# Designing a minibinder against a glutaredoxin domain

A proline from the Cys-Pro-Tyr-Cys motif, typical of glutaredoxin active sites, sits in the middle of this binding site. The target is a glutaredoxin domain-containing protein from an Actinomycetota bacterium, and the binder is a helical protein of 93 residues. All structures and outcomes below are model predictions, and none has been checked by experiment.

Target sequence: MSDVTVYSTRLCPYCFQARRLLRRHGVEWEEHRLSRRSRERLAELSQGGRTFPQVLIDGRSVGGFAELRGLDRDGTLRQMLGRA

Starting binder: NNNNNEYLSPEARELLEFIERAYRILVSEAESMLKNGASKDSILETIEDIDVIVKQLRLMIKDDEYSEESKERFREMIKRLKELKAKLKKKLQ

In the starting model, the binder's first two helices met the target's Leu11, Cys12, Pro13 and Phe16, while acidic binder residues paired with the surrounding arginines. Each round edited the template, meaning the best design up to that point. All edits were to the binder.

## Round 1: E14R and I53T

The edits E14R and I53T were made, and the predicted outcome was a large decline in binding. The variant could not be placed reliably on the target. In helix 1, the binder's Glu14 had rested against target Phe16 and formed a salt bridge with target Arg20, so arginine probably turned attraction into repulsion. In helix 2, threonine put a smaller, polar side chain where Ile53 had covered target Pro13. Either edit could have been responsible, and neither was kept.

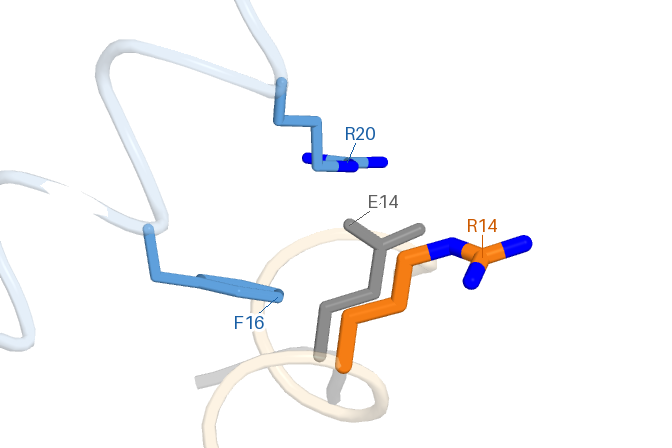
E14R is shown with target Phe16 and Arg20, with the old side chain in gray, the new one in orange and target residues in blue, as in all the close-ups. In every panel, a dashed line is a polar contact in that particular model; the discussion ignores those that don't recur across predictions.

## Round 2: F18S and D49E

The F18S/D49E variant was predicted to be a far weaker binder than the template and was dropped. The binder's Phe18, in helix 1, had lain across target Leu11, Cys12, Pro13 and Phe16. Serine reached only Pro13, hydrogen bonding to its backbone, which seems a poor exchange for a ring that buried so much nonpolar surface. In helix 2, Glu49 retained the aspartate's salt bridge to target Arg10 but lost the one to Arg36. The binder's Glu11 also let go of target Arg20 and paired with Arg73.

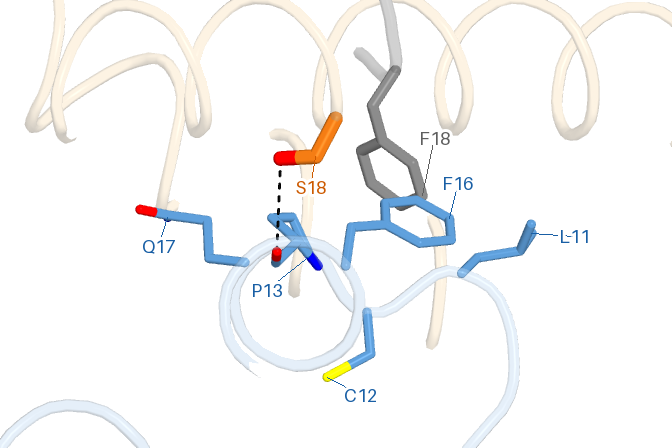
F18S is shown with target Leu11, Cys12, Pro13, Phe16 and Gln17.

## Round 3: P10M and I19P

The binder bearing P10M and I19P was expected to stick far worse than the template, which stayed in place. No trustworthy bound structure emerged. Neither position had contributed much directly: the binder's Pro10 only grazed target Arg20, and Ile19 had no lasting contact. A proline in mid-helix cannot donate the usual backbone hydrogen bond, so I19P plausibly distorted helix 1 right beside Phe18.

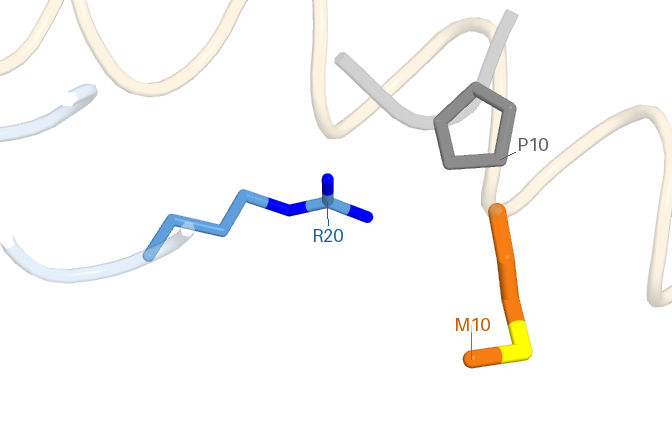
P10M is shown near target Arg20, with the variant laid onto the earlier design's pose.

## Round 4: L15R and I53Y

With L15R and I53Y, computed binding fell sharply, and the edits were discarded. The binding mode was again uncertain. The binder's Leu15 had brushed target Phe16 and Gln17, and arginine there brought positive charge toward an already basic surface. Tyrosine may also have been too bulky for the space Ile53 filled against target Pro13. The two effects could not be separated.

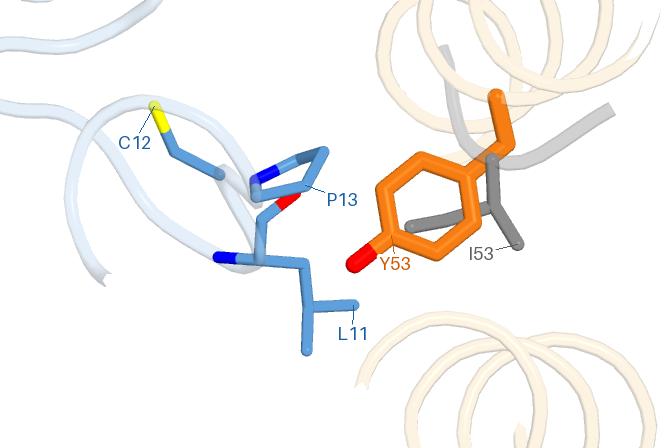
I53Y is shown with target Leu11, Cys12 and Pro13.

## Round 5: D49E and F74L

The D49E/F74L variant was a stronger binder in the prediction and became the template. The binder's Glu49 again gave up the salt bridge to target Arg36, kept the one to Arg10, and lay against both Arg10 and Leu11. Position 74, in helix 3, made no stable target contact as either residue, so any effect there was presumably through the binder's own packing. The contacts did not clearly explain the gain. Since D49E was acceptable here, F18S became the likelier cause of the loss in round 2.

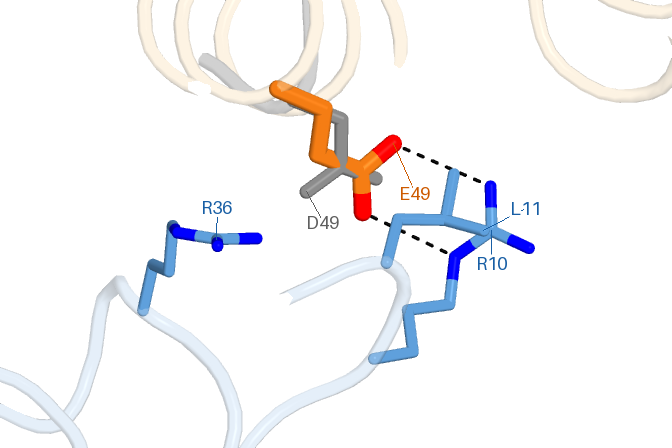
D49E is shown with target Arg10, Leu11 and Arg36.

## Round 6: E48D and E49S

The binder bearing E48D and E49S was modelled to hold the target about as well as the template and was not adopted. The shorter Asp48 stayed against target Arg36 and moved its salt bridge from Arg39 to Arg37, which the binder's Asp41 released. Ser49 lost the pairing with target Arg10 and made only glancing contact. This suggested that the charge at binder position 49 was dispensable, and that an acid at 48 could choose among neighboring arginines.

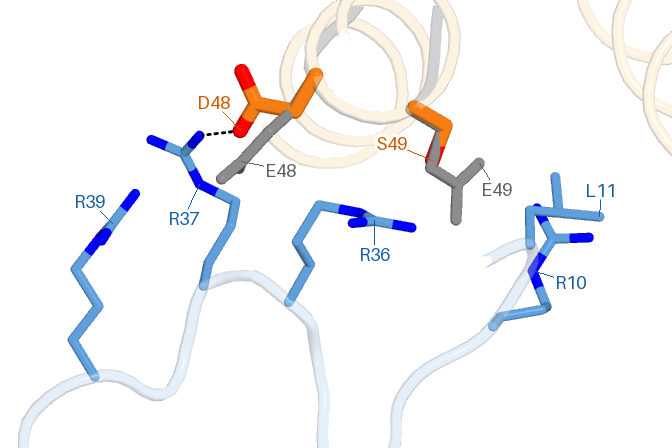
E49S and E48D are shown with target Arg10, Leu11, Arg36, Arg37 and Arg39.

## Round 7: E11M and I53V

Introducing E11M and I53V left predicted binding essentially unchanged, so the template stood. The binder's Met11 traded a salt bridge with target Arg20 for packing along Phe16, Gln17 and Arg20. Val53 no longer covered target Pro13 and only skimmed Leu11. Either these shifts offset one another or both were minor. A smaller nonpolar residue could evidently serve at binder position 53, at least in this pairing.

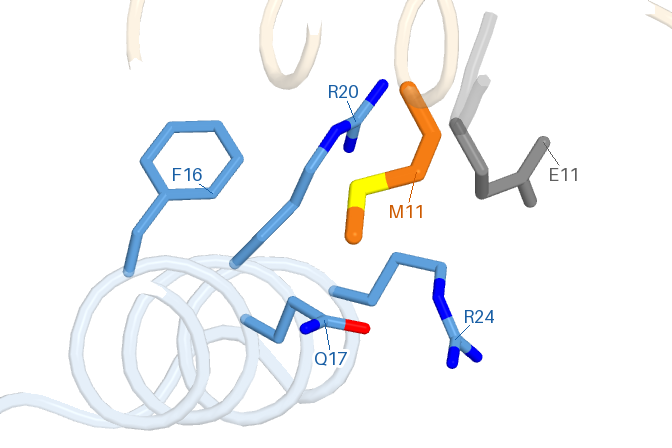
E11M is shown with target Phe16, Gln17, Arg20 and Arg24.

## Round 8: P10A and E11D

The P10A/E11D variant was little different from the template in computed binding and was set aside. The binder's Ala10 remained at the fringe of target Arg20, as the proline had been. Asp11 no longer packed against Arg20 but formed salt bridges with it and with target Arg24, so this end of helix 1 appeared accommodating. The harmless replacement of Pro10 also fitted the idea that I19P caused the trouble in round 3, although methionine was never tested alone.

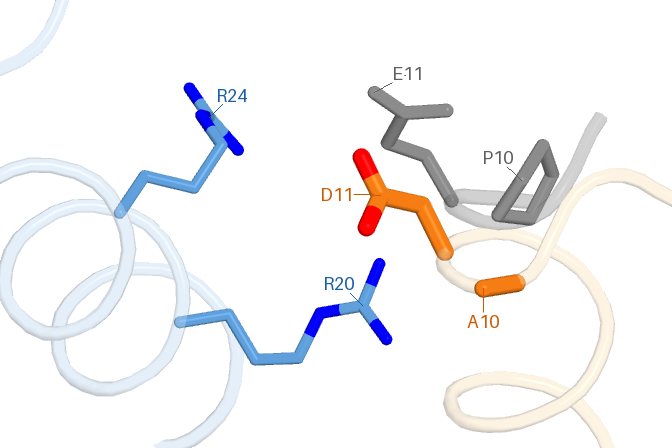
E11D and P10A are shown with target Arg20 and Arg24.

## Round 9: I25V and E29D

The binder bearing I25V and E29D was predicted to stick about as well as the template, which was retained. Both edits shortened a helix 1 side chain while preserving its chemistry. The binder's Val25 still touched target Leu11, and Asp29 still paired with target Arg10. The kind of side chain seemed to matter more here than its exact length.

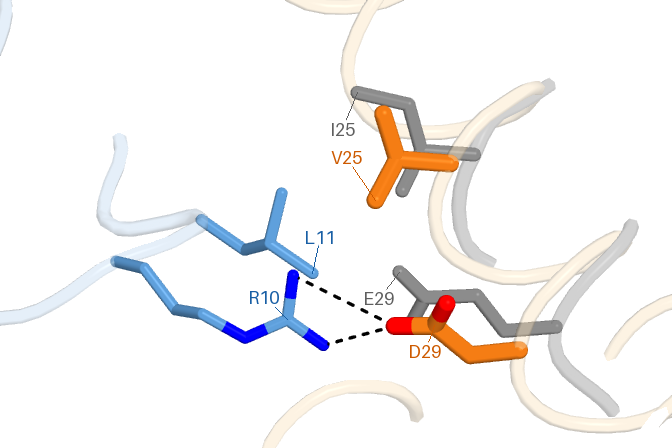
I25V and E29D are shown with target Arg10 and Leu11.

## Round 10: E14D and A22Q

The pair E14D and A22Q brought a steep decline in modelled binding and was rejected. The binder's Asp14 preserved the contact with target Phe16 and the salt bridge to Arg20. Gln22 pressed on target Leu11, which the alanine had scarcely reached, and the binder's Phe18 lost its own contact with that leucine. The larger, polar glutamine may have crowded the hydrophobic center, though a cost from the shorter acid could not be excluded.

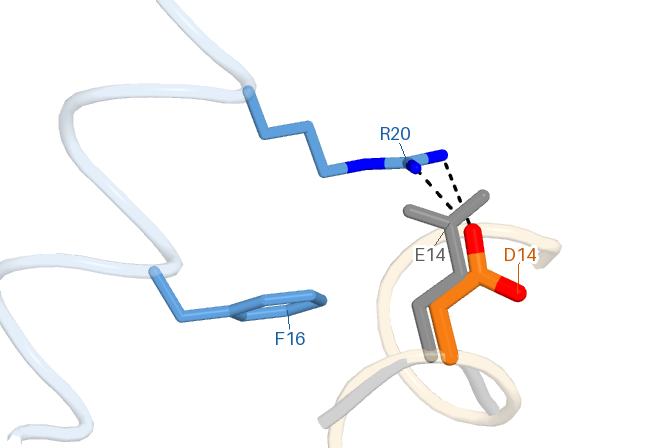
E14D is shown with target Phe16 and Arg20.

## Round 11: I19R and E29Y

The I19R/E29Y variant was computed to be a much weaker binder and went no further. It had no dependable docked position. Tyrosine removed the charge with which the binder's Glu29 had held target Arg10. Arginine replaced Ile19, which lay at the edge of target Pro13 and may have helped support the binder's fold. Both were plausible causes.

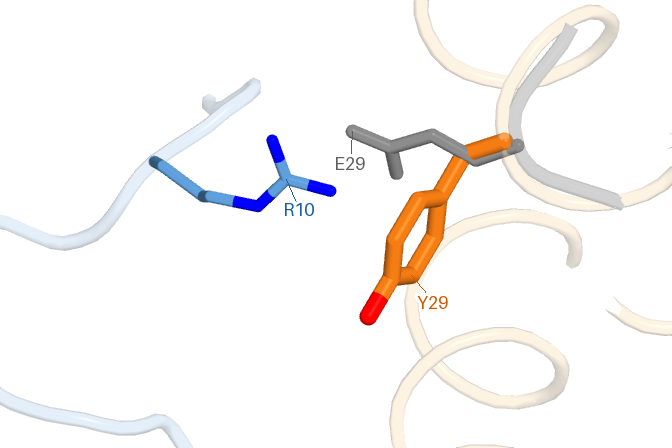
E29Y is shown near target Arg10, with the variant laid onto the earlier design's pose.

## Round 12: E45S and E48A

The binder bearing E45S and E48A was expected to stick worse than the template and was not kept. In helix 2, Glu45 had lightly touched target Ser35 and Arg36, while Glu48 had packed against Arg36 and paired with Arg39. Neither replacement maintained a contact. Together with the tolerated Asp48 of round 6, this suggested that the target's arginine-rich loop favors negative charge opposite it.

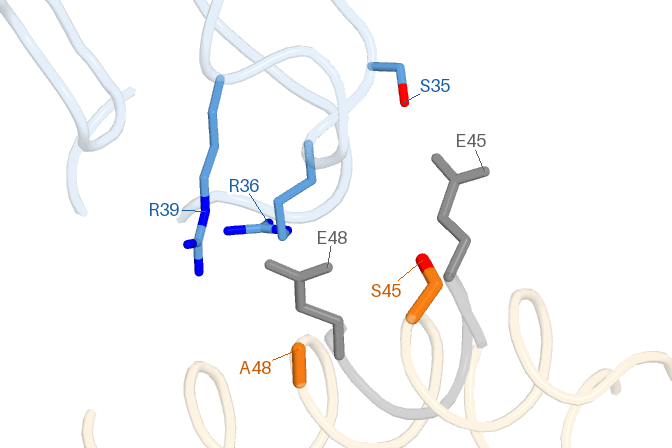
E48A and E45S are shown with target Ser35, Arg36 and Arg39.

## Round 13: E11A and E49M

After the edits E11A and E49M, predicted binding was about the same, and the template was left as it was. The binder's Ala11 still touched target Arg20, without a salt bridge. Met49 lost the pairing with target Arg10 and lay against Leu11 and Arg36, while the binder's Glu48 took over Arg37 from Asp41. The lost charges may have mattered little because the template had other acids, Glu14 and Glu29, serving target Arg20 and Arg10.

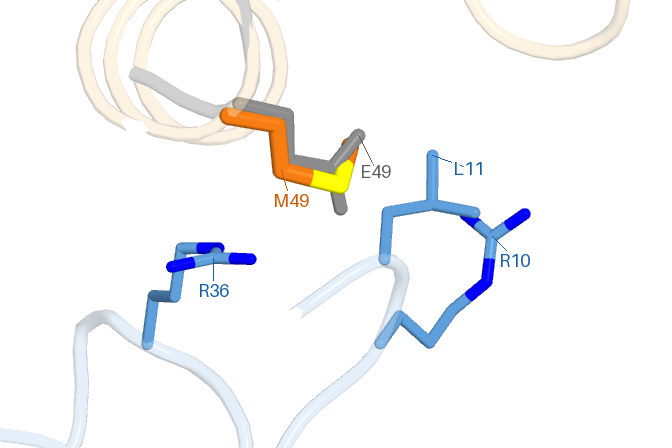
E49M is shown with target Arg10, Leu11 and Arg36.

## Round 14: E29Q and V52Y

The E29Q/V52Y variant was a far weaker binder in the model and was discarded. The binder's Gln29 reduced the salt bridge with target Arg10 to a hydrogen bond. In helix 2, Val52 had rested on target Pro13, and tyrosine extended to Cys12 and Arg36 and hydrogen bonded to the backbone of target Phe52. Despite that reach, the ring may have been a poor fit, since the binder's Glu49 came away from target Leu11. Lost charge at binder position 29 would also fit rounds 9 and 11.

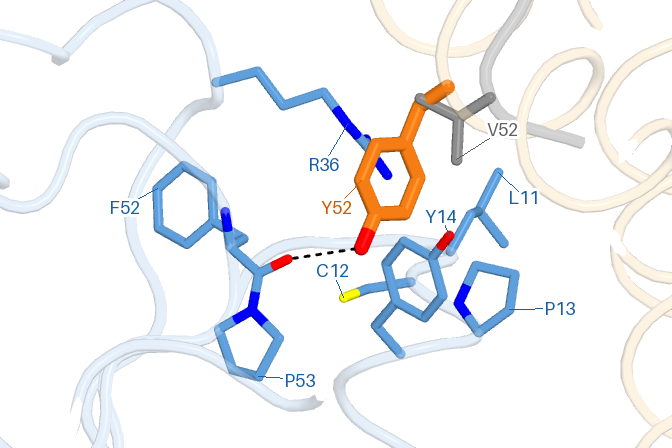
V52Y is shown with target Leu11, Cys12, Pro13, Tyr14, Arg36, Phe52 and Pro53.

## Round 15: L26K and E45Q

The binder bearing L26K and E45Q was predicted to stick much less well, and neither edit was carried forward. In helix 1, Leu26 had packed against target Leu11, whereas lysine placed a positive charge close to target Arg10. The binder's Gln45 touched target Arg37 but had no charge to pair with it. Helix 2 also lost packing against target Leu11, Pro13 and Arg36. Repulsion and the missing leucine offered the simplest explanation, though E45Q may have contributed.

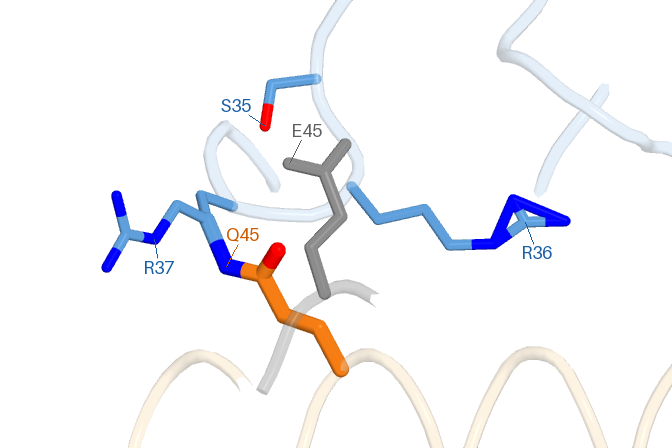
E45Q is shown with target Ser35, Arg36 and Arg37.

## Round 16: E49A and Q56R

The edits E49A and Q56R improved predicted binding, and this variant became the template. In helix 2, Gln56 had touched only target Pro13. Arginine kept that contact, lay against Tyr14 and hydrogen bonded to Gln17, a neutral patch suited to its long chain and hydrogen bond donors. The binder's Ala49 gave up the salt bridge to target Arg10, while Glu48 gained one to Arg37. Earlier uncharged residues at 49 had come with no change, making Arg56 the likelier source of the gain, although it was not tested alone.

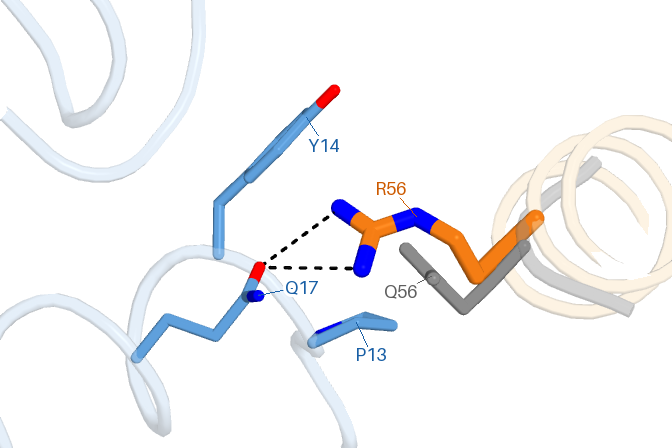
Q56R is shown with target Pro13, Tyr14 and Gln17.

## Round 17: F18W and E45K

The F18W/E45K variant was computed to be a weaker binder than the template and was dropped. The binder's Trp18 covered the same target residues as phenylalanine: Leu11, Cys12, Pro13 and Phe16. Glu45 had by now formed a salt bridge with target Arg36 and packed against Arg37, but lysine lost both and merely brushed Ser35. Charge reversal beside these arginines probably hurt. The larger ring may have done so too, as the binder's Glu11 lost its salt bridge to target Arg20.

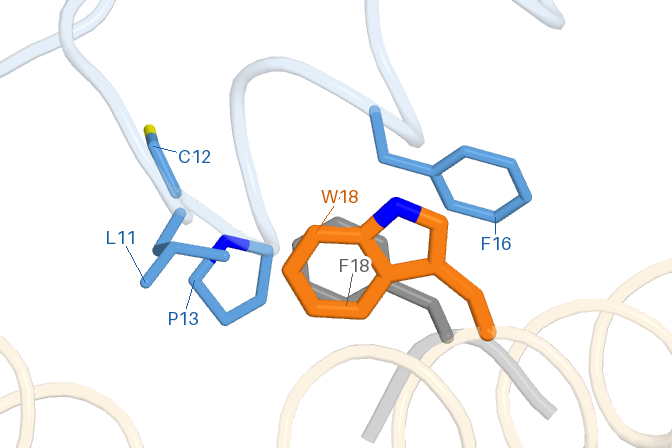
F18W is shown with target Leu11, Cys12, Pro13 and Phe16.

## The resulting design

The best design came from round 16 and differed from the start by D49A (by way of glutamate), Q56R and F74L. It was predicted to bind far better than the starting binder, with a confidently modelled interface.

Final binder: NNNNNEYLSPEARELLEFIERAYRILVSEAESMLKNGASKDSILETIEAIDVIVKRLRLMIKDDEYSEESKERLREMIKRLKELKAKLKKKLQ

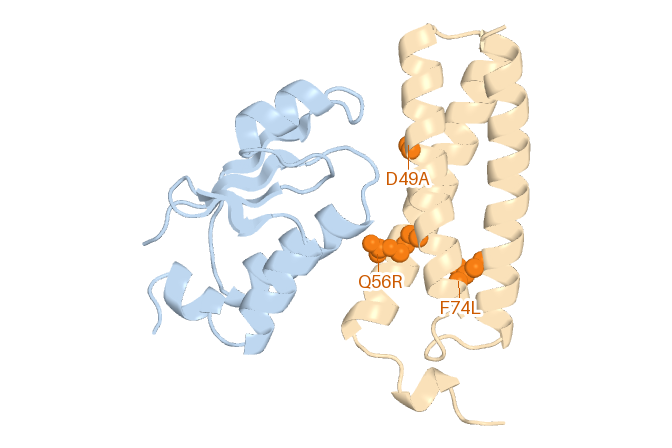
The whole final complex is shown with the target in pale blue, the binder in pale orange and the side chains that differ from the start as orange spheres.

## What this target wants from a binder

The predictions favor a close-fitting nonpolar cover over target Leu11, Cys12, Pro13 and Phe16. The binder's Phe18 supplied its center, supported by aliphatic residues at 25, 26 and 53, with valine tolerated at 25 and 53. At the edge of this patch, the models favored a design with binder Arg56 reaching target Tyr14 and Gln17.

Around that center, they favor acids facing the target's arginines: binder Glu14 for Arg20, glutamate or aspartate at 29 for Arg10, and acids at 45 and 48 for Arg36, Arg37 and Arg39. Binder positions 11 and 49 accepted varied side chains and did not need a charge.

Since edits came in pairs, the warnings are inferences. The predictions argue against positive charge at binder positions 14, 15, 26 and 45, a small polar residue at 18, proline or arginine at 19, and extra bulk at 22, 52 or 53.